Reshaping an antibody against a DUF934 domain-containing protein

The antibody Fv covered a patch of loops and helices on a DUF934 domain-containing protein from Azonexaceae. The patch combined a partly hydrophobic loop, carrying proline, phenylalanine and valine, with aromatic helix residues and several charged side chains.

Target sequence: MEPPMKRIIKNGTVVDDGWQILTASDFKPGLLAGKARRIILPLQSYLKHADAISNSVASVGALLEPDDDPASLLPHLGRLPLIAVNFPSFVDGRGYSIGRLLRSRYAFTGELRAVGDILRDQLYFLGRCGFNAFALREDQDPDAALGAFADYAWQPDTSGPFKAESSRRDG

Starting antibody: VH: EVQLVESGGGLVQPGGSLRLSCSASGFTFSDYFMHWVRQVPGKGLVWISFTYPDGSSAAYADSVRGRFIISRDNAKNTLYLEMNNLRGEDTAVYYCARLAPGVSDWGQGTLVTVSS VL: DIQLTQSPDSLAVSLGERATINCKSSQSLVYSYSGKNGLNWYQQRPGQPPRLLIHWASTRNSGVPDRFSGSGFGTDFTLTITSLQAEDVAIYYCQQQYSKRLTFGQGTKLEIK

A model of the two together, with the target as the first chain:
Amino acid sequence: MEPPMKRIIKNGTVVDDGWQILTASDFKPGLLAGKARRIILPLQSYLKHADAISNSVASVGALLEPDDDPASLLPHLGRLPLIAVNFPSFVDGRGYSIGRLLRSRYAFTGELRAVGDILRDQLYFLGRCGFNAFALREDQDPDAALGAFADYAWQPDTSGPFKAESSRRDG
Amino acid sequence: EVQLVESGGGLVQPGGSLRLSCSASGFTFSDYFMHWVRQVPGKGLVWISFTYPDGSSAAYADSVRGRFIISRDNAKNTLYLEMNNLRGEDTAVYYCARLAPGVSDWGQGTLVTVSS
Amino acid sequence: DIQLTQSPDSLAVSLGERATINCKSSQSLVYSYSGKNGLNWYQQRPGQPPRLLIHWASTRNSGVPDRFSGSGFGTDFTLTITSLQAEDVAIYYCQQQYSKRLTFGQGTKLEIK
């Protein structure tokens, strides 16, 4: 029996994840030939191969690190199906501001995913920043954590959970 | 240049209260978890608490839970520690810190002395 | 809470020689997502606040001289200082960021022999 796919929380439900994050060294342009391929590239790899990506049938997302500049993705937002933001540690708060910028100021409408050291305690706050997908740290049960999303019936958008009424609802 | 400046330390009697402040500059304060760490003179570092970038939640060491309250005012770039029911073992230098992977900024500390 | 135990509690090393400080964690500090270890090393010189030397167990922080290096995996970690210099006299702490409640080792005092 093949190993089960990774499970994540997306739009308030637990789903199987079909996306694969690659390092710059793991990426080969030939991977773009596969129509069923769903890959996520580090920002600089995405930008380096942007023309090949736009000419391909592959679904390709971008991964932002805390010190990356999300403005670099502005020319590509219309084609990006997914942007992942890495949280190297749960105490690294820079990813929250990146998510808020992408969702609110840049009006990104695709999947905005939090990855890395994501604990259930962060999910409500991440949702308020505009994240709609969450790859939890392995020791976190996504089914148990879903209860923390009772308020996530709303969709992330430019007006998001940071409007006065929405952002203060639980607090 | 990143700067963190603590204030509000001093002498207080057991059972008393004290409020520490930490003024931050040189970085986008609202992007970061902020921490308090204390050090008894001549002893090691002991983590006390952190608060989320927007101040919506916090974590505490067991030794201070229920007595200390961390908070922040992002409009003023200021971190706070409200210390209640102080005990002799709370005597220490209190550091304000910005801690993240590869990021570590500390103030010079403010001394709190709890003595009769 | 994750306990970090450093060894030795103090050591004296001649100028130009090697110092080795160990840190043992009561549980694994490995993030399964990245394979990285949530362990940091700090230096604290007399009268100064702590300074970050190493993060992720082995990554030298910006501005830290090459004579400082970190190694280890899981529960056992080592800070190595080669070509010891006078300014390296300090107390060294390991610190974990794997748990929400961060903890420090008890510290290791390094002196010139």
């Amino acid at each position: 029996m093949e190993p089960p796919m990774k499970r994540i929380i997306k739009n308030g439900t637990v789903v199987d994840d079909g996306w694969q994050i690659l390092t710059a060294s793991d990426f080969k342009p030939g991977l773009l030939a596969g129509k069923a391929r769903r890959i996520i590239l580090p920002l600089q790899s995405y930008l380096k191969h942007a023309d090949a990506i736009s000419n391909s049938v592959a679904s390709v997302g971008a991964l932002l690190e805390p010190d990356d500049d999300p403005a670099s993705l502005l020319p590509h937002l219309g084609r990006l199906p997914l942007i992942a933001v890495n949280f190297p540690s749960f105490v690294d708060g820079r990813g929250y501001s990146i998510g808020r910028l992408l969702r609110s100021r840049y009006a990104f409408t695709g999947e905005l995913r939090a990855v890395g050291d994501i604990l259930r305690d962060q999910l409500y706050f991440l949702g308020r920043c505009g994240f709609n997908a969450f790859a939890l740290r392995e020791d976190q049960d996504p089914d148990a954590a879903l209860g923390a999303f009772a308020d996530y019936a709303w969709q992330p958008d430019t007006s998001g959970p940071f409007k006065a009424e929405s952002s203060r609802r639980d607090g | 240049e990143v700067q963190l400046v603590e204030s509000g330390g001093g002498l207080v009697q057991p059972g008393g209260s004290l409020r520490l402040s930490c003024s931050a500059s040189g970085f986008t304060f609202s992007d970061y978890f902020m921490h308090w760490v204390r050090q008894v003179p001549g002893k090691g570092l002991v983590w006390i608490s952190f608060t989320y970038p927007d101040g919506s939640s916090a974590a505490y060491a067991d030794s201070v839970r229920g007595r200390f309250i961390i908070s922040r005012d992002n409009a003023k770039n200021t971190l706070y520690l409200e210390m209640n029911n102080l005990r002799g073992e709370d005597t220490a230098v209190y550091y304000c810190a910005r801690l993240a992977p590869g990021v570590s900024d500390w103030g010079q500390g403010t001394l709190v002395t709890v003595s009769s | 809470d994750i306990q970090l135990t450093q060894s030795p509690d103090s050591l004296a090393v001649s100028l130009g020689e090697r110092a080795t400080i160990n840190c043992k964690s009561s549980q694994s500090l490995v993030y399964s997502y990245s394979g990285k270890n949530g362990l940091n090393w700090y230096q604290q010189r007399p009268g100064q606040p702590p300074r970050l030397l190493i993060h992720w167990a082995s990554t030298r922080n910006s501005g830290v001289p090459d004579r400082f290096s970190g190694s280890g995996f899981g529960t056992d970690f080592t800070l190595t200082i080669t070509s010891l210099q006078a300014e390296d006299v300090a107390i060294y702490y390991c610190q974990q960021q794997y748990s929400k409640r961060l903890t420090f080792g008890q510290g290791t005092k390094l002196e010139i022999k």

All structures and effects described here were predicted by computation, and none was tested in the laboratory. Antibody residues carry H: or L: for the heavy or light chain and are numbered sequentially along each; unprefixed residues belong to the target.

The first candidate combined H:H35M, H:P101H and L:S99L. H:Pro101 had rested against Pro88, Ser89 and Asp92, while H:His35 grazed Val91 and L:Ser99 grazed Phe90. The swaps were predicted to weaken binding, so the starting antibody remained the current lead. The new histidine kept only Pro88, a loss that perhaps outweighed contacts gained elsewhere with Ser89 and Val91.

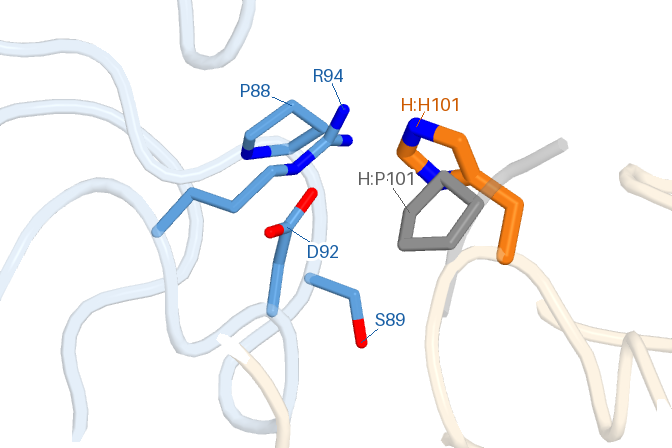
H:P101H beside Pro88, Ser89 and Asp92, with the old side chain gray, the new one orange and target residues blue. Each close-up shows one of several predicted models, with close polar atoms joined by dashes; the text follows the consensus of the predictions, so the two can differ.

Next came H:F33Y, L:Y98A and L:S99N. H:Phe33 had packed against Phe90 through Gly93 and Tyr96, L:Tyr98 held Arg137 by packing and a backbone hydrogen bond, and L:Ser99 brushed Phe90. The predicted effect was strongly negative, and the antibody could not be placed reliably. An added hydroxyl may have crowded the loop, or alanine left Arg137 unsupported.

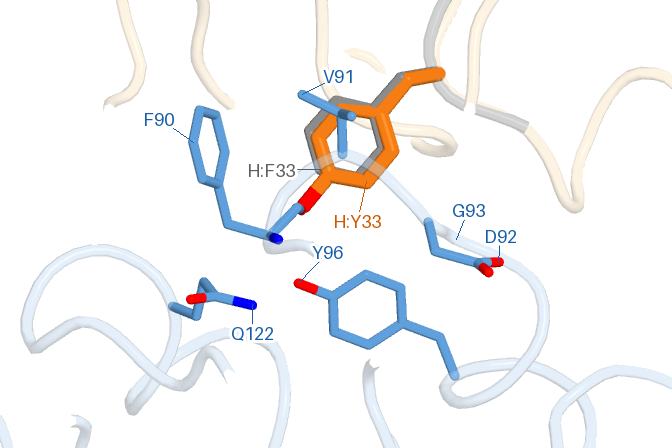
H:F33Y overlaid on the earlier pose, near Phe90, Val91 and Tyr96.

H:P101H returned with L:Y33T and L:S99W, altering the proline on the target loop, a tyrosine against Gly116 and the serine near Phe90. Binding was predicted to weaken sharply. No dependable structure emerged to show why.

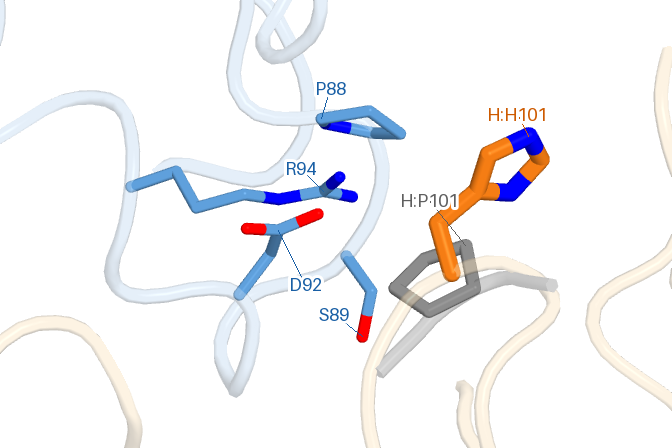
H:P101H with Pro88, Ser89, Asp92 and Arg94.

Another candidate carried H:F50R, H:V103I and L:S32T. H:Phe50 had covered Phe90 and Val91, H:Val103 skimmed Arg94, and L:Ser32 hydrogen-bonded to Glu138. The predicted effect was very negative, with the binding geometry uncertain. Placing a charge against two hydrophobic side chains was a plausible cause.

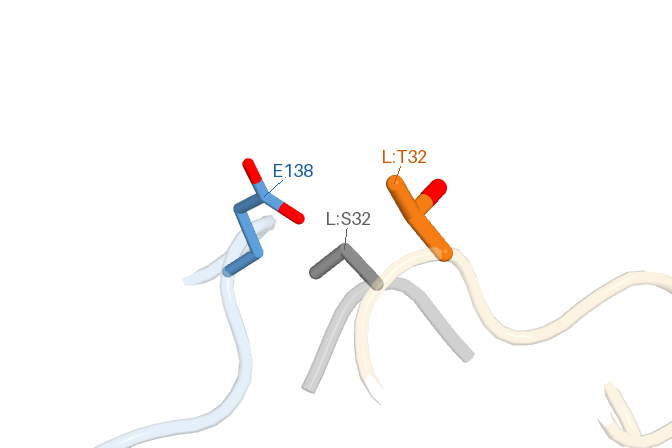
L:S32T next to Glu138.

H:D31G, L:S32T and L:K100R all changed polar contacts. H:Asp31 had hydrogen-bonded to Ser97 and the Arg94 backbone, L:Ser32 to Glu138, and L:Lys100 lay on Phe90 while forming a salt bridge with Asp121. This set was predicted to weaken binding greatly and gave no trustworthy complex. Glycine may have loosened its loop, and arginine, though still positive, may have fitted differently from lysine.

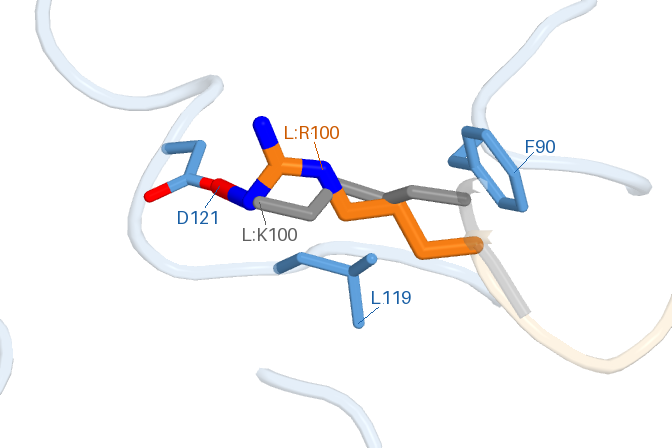
L:K100R among Phe90, Leu119 and Asp121.

With H:P101L, L:Y33L and L:Q97D, the swaps fell on the proline against Pro88, Ser89 and Asp92, the tyrosine on Gly116, and a glutamine lightly touching Ser89 and Phe90. The predicted effect was large and negative. Contacts could not be assigned, although burying aspartate near Phe90 could have been costly.

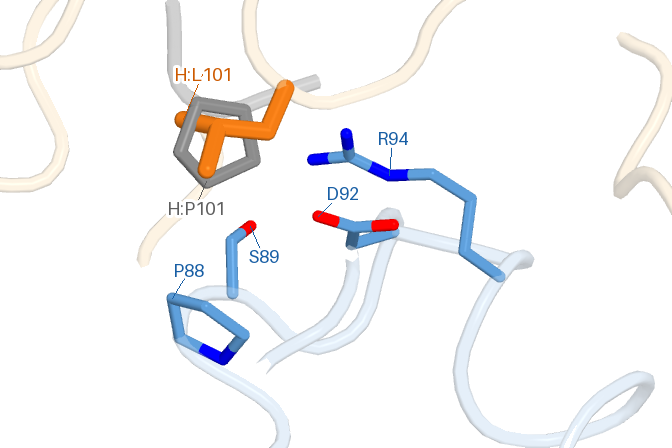
H:P101L facing Pro88, Ser89 and Asp92.

H:D31H, H:P101S and L:Y98E replaced, respectively, the partners of Arg94 and Ser97, of the Pro88 loop, and of Arg137. They were predicted to weaken binding severely, leaving the pose unresolved. Glutamate might have suited an arginine, but any attraction apparently failed to offset disturbing several sites together.

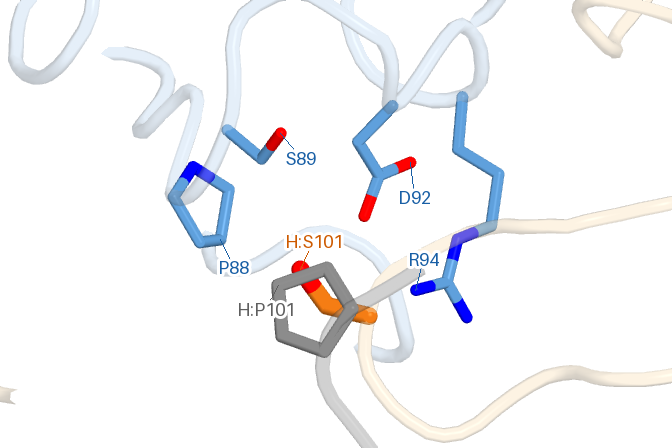
H:P101S near Pro88, Ser89 and Asp92.

H:D31N, H:F33Y and H:L99R altered the aspartate bonded to Arg94 and Ser97, the ring spanning Phe90 through Gly93, and a leucine just reaching Val91. The predicted effect was heavily negative, with no reliable placement. Both candidates containing H:F33Y had now fared badly, though here arginine beside Val91 was equally suspect.

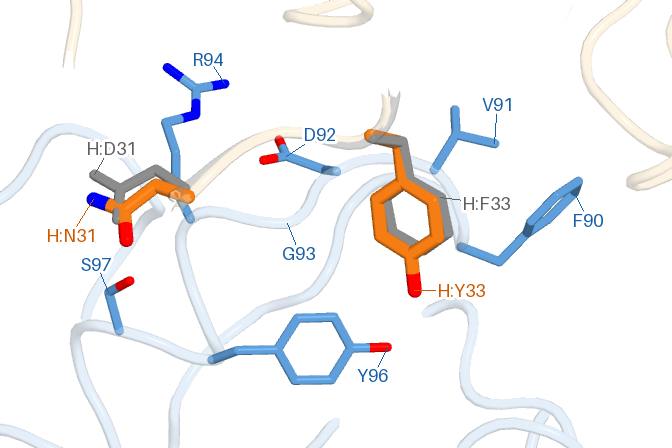
H:F33Y and H:D31N superposed on the earlier pose, with Val91, Arg94, Tyr96 and Ser97.

The following candidate brought together H:A100I, H:V103I and L:Y33F. The alanine had touched Asp92, the valine grazed Arg94, and the tyrosine sat on Gly116. It was predicted to strengthen binding and became the current lead. H:Ile100 reached Val91 as well as Asp92, and L:Phe33 added Ile21 and Val115; H:Ile103 still only grazed Arg94, and H:Pro101 lost Asp92. Broader hydrophobic packing was the likely benefit, though no swap was tested alone.

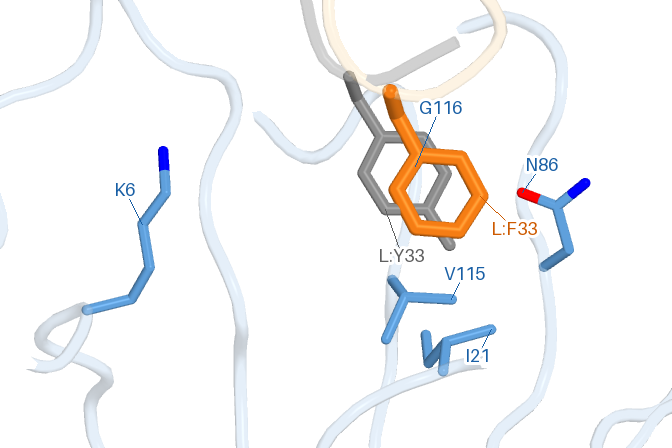
L:Y33F beside Ile21, Val115 and Gly116.

On that background, H:Y32I, L:Y31F and L:Y98K replaced tyrosines lying against Arg94, Asp117 and Arg137, respectively. The predicted effect was negative. Isoleucine scarcely reached Arg94, although H:Ile100 now did, and both light-chain positions kept their contacts. Losing an aromatic face against one arginine, or setting lysine beside another, may have been responsible.

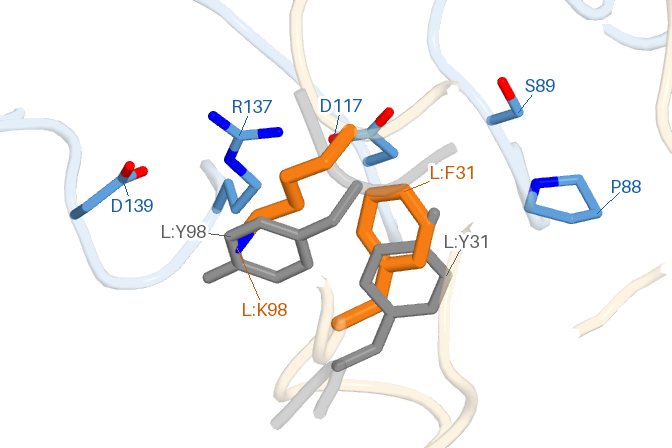
L:Y31F and L:Y98K with Asp117, Arg137 and Asp139.

H:Y32Q, H:F33E and H:H35Y changed the tyrosine on Arg94, the phenylalanine against Phe90, Val91, Gly93 and Tyr96, and the histidine bordering Val91. Binding was predicted to weaken drastically, and no convincing arrangement was found. Glutamate was probably a poor substitute for a ring in such nonpolar surroundings.

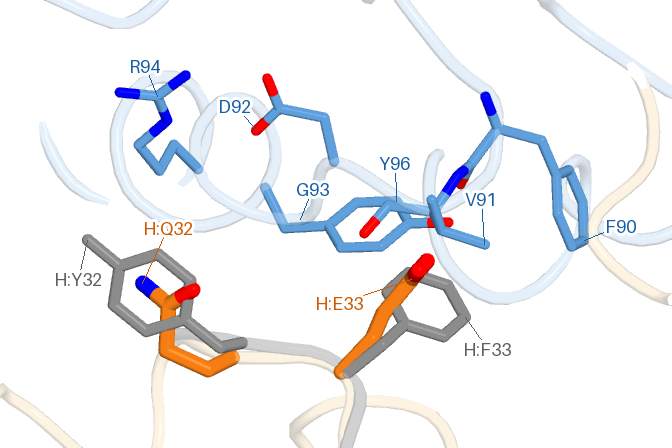
H:F33E and H:Y32Q laid onto the earlier pose, near Phe90, Val91, Arg94 and Tyr96.

Then came H:Y32W, H:I100Y and L:Y31Q, at positions that had contacted Arg94, the Val91–Asp92 pair and Asp117. The predicted effect was strongly negative. Tryptophan retained Arg94, and glutamine hydrogen-bonded to Asp117 and the Pro88 backbone. H:Tyr100 spread to Pro88, Ser89 and Arg94 but left Val91, while H:Pro101 lost Ser89. The bulkier ring may have disturbed the fit, but the contacts did not explain so large a drop.

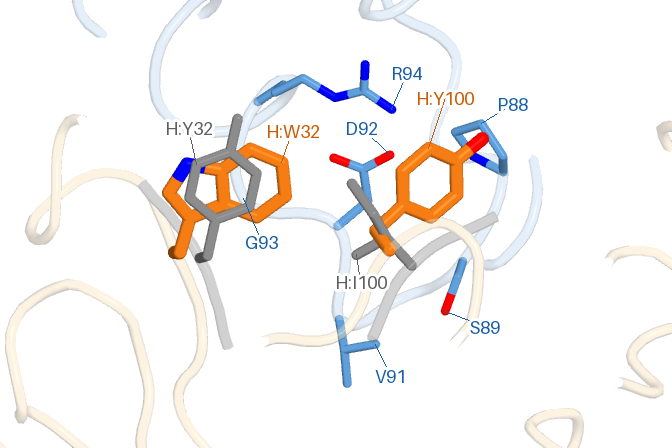
H:I100Y and H:Y32W around Pro88, Val91, Asp92 and Arg94.

H:S57G, H:S104A and L:Q97L involved two serines without lasting target contacts and a glutamine that brushed Ser89. Together they were predicted to strengthen binding, and all were carried into the current lead. The pose shifted, with leucine lightly touching Ser89, Phe90, Val91 and Asp117, and glycine grazing Phe125. L:Lys100 gained packing against Asp121, while H:Pro53 left Tyr96. Better overall seating seemed likelier than any one decisive contact.

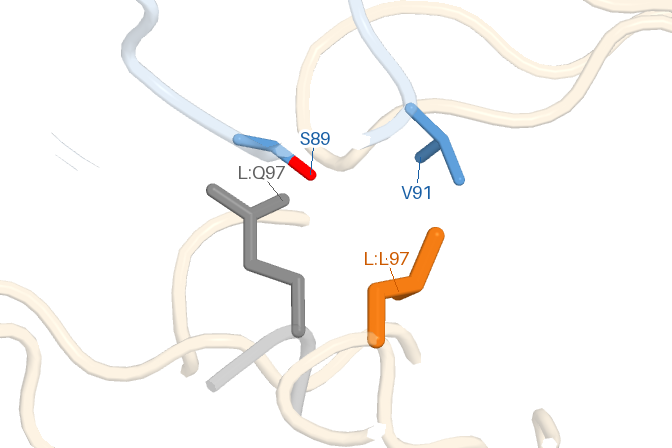
L:Q97L near Ser89 and Val91.

The next set was H:D31I, H:F33V and L:Y31K. The aspartate had bonded to Arg94 and Ser97, the phenylalanine covered Val91 through Gly93 and Tyr96, and the tyrosine lay on Asp117. The predicted effect was negative. In a shifted pose, isoleucine touched Ser97 but made neither hydrogen bond, and valine kept only Val91. Lysine bonded to Ser89 and formed a salt bridge with Asp117, but also approached Arg137, whose like charge may have offset that gain.

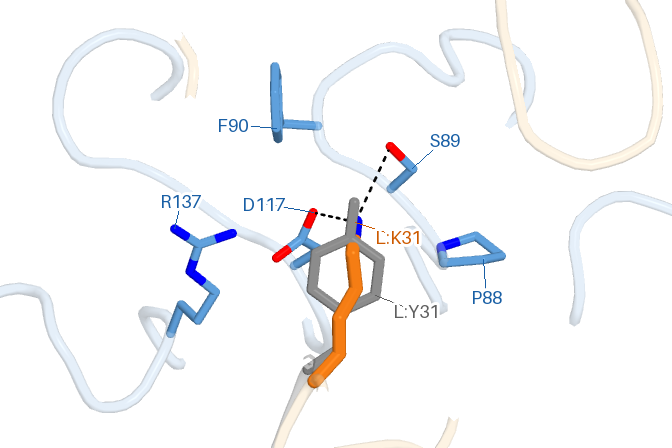
L:Y31K among Ser89, Asp117 and Arg137.

H:F33V was also tried with L:Y31H and L:Y98D, replacing the rings against the Val91 loop, Asp117 and Arg137. This was predicted to weaken binding greatly. The antibody shifted, valine again held only Val91, and histidine merely skimmed Pro88 and Asp117. Aspartate kept the backbone hydrogen bond to Arg137 without the packing, suggesting that side-chain surface mattered more there than opposite charge.

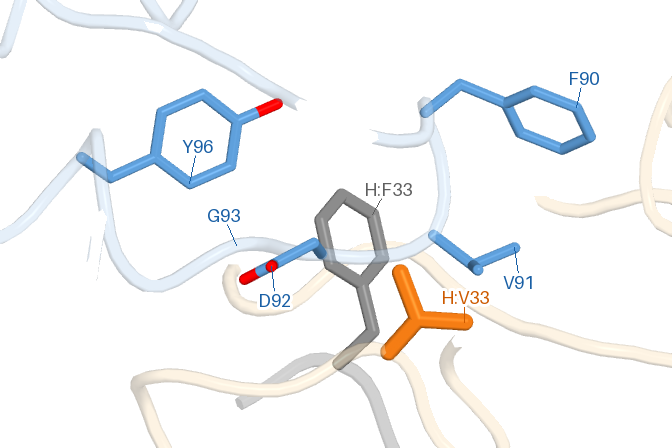
H:F33V with Val91, Asp92, Gly93 and Tyr96.

H:Y32F, H:G102S and L:G38S changed the tyrosine on Arg94 and two glycines lacking persistent target contacts. The predicted effect was positive, making this the current lead. H:Phe32 stayed against Arg94, H:Ser102 just reached it, and L:Ser38 made no stable contact. L:Phe33 traded Ile21 and Val115 for Asp117. The hydroxyl thus seemed dispensable, and the serines may have steadied their loops, but the contacts offered no clear explanation.

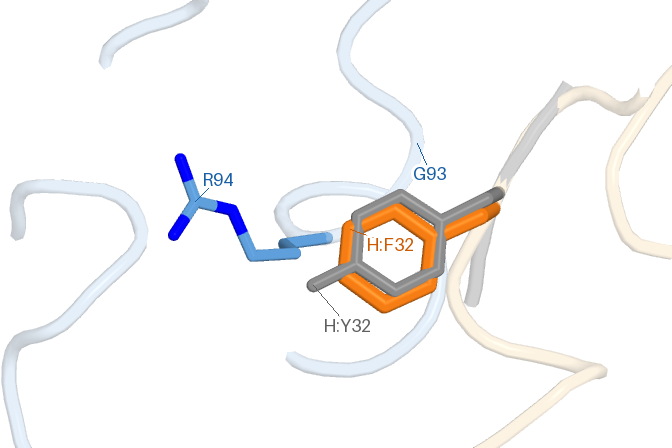
H:Y32F beside Gly93 and Arg94.

That candidate was the best overall, with a confidently modelled interface and much stronger predicted binding than the start. It carried H:Y32F, H:S57G, H:A100I, H:G102S, H:V103I, H:S104A, L:Y33F, L:G38S and L:Q97L.

Final antibody: VH: EVQLVESGGGLVQPGGSLRLSCSASGFTFSDFFMHWVRQVPGKGLVWISFTYPDGSGAAYADSVRGRFIISRDNAKNTLYLEMNNLRGEDTAVYYCARLIPSIADWGQGTLVTVSS VL: DIQLTQSPDSLAVSLGERATINCKSSQSLVYSFSGKNSLNWYQQRPGQPPRLLIHWASTRNSGVPDRFSGSGFGTDFTLTITSLQAEDVAIYYCQQLYSKRLTFGQGTKLEIK

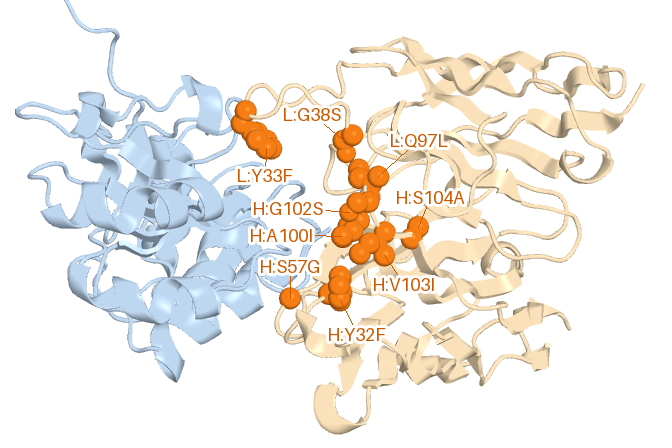
The whole final complex, with the target pale blue, the antibody pale orange and side chains differing from the start as orange spheres.

The predictions favored close hydrophobic coverage of the target from Pro88 to Tyr96. H:Phe33 and H:Phe50 supplied rings around Val91, H:Ile100 and H:Pro101 added compact aliphatic surface, and L:Phe33 and L:Trp56 met Pro88. Further aromatics flanked them: H:Phe32 on Arg94, H:Tyr52 on Tyr96 and Phe125, L:Tyr31 on Asp117 and L:Tyr98 on Arg137. The favored designs also kept the polar links from H:Asp31 to Arg94 and Ser97, L:Ser32 to Glu138, and L:Lys100 to Asp121.

Because swaps came in groups, preferences at single positions remained inferences. Still, the predictions argued against replacing H:Asp31, H:Phe33, H:Pro101, L:Tyr31 or L:Tyr98, enlarging H:Ile100 to tyrosine, or introducing charges beside Phe90 and Val91. They favored preserving those anchors and refining the fit around them with modest, mostly nonpolar swaps.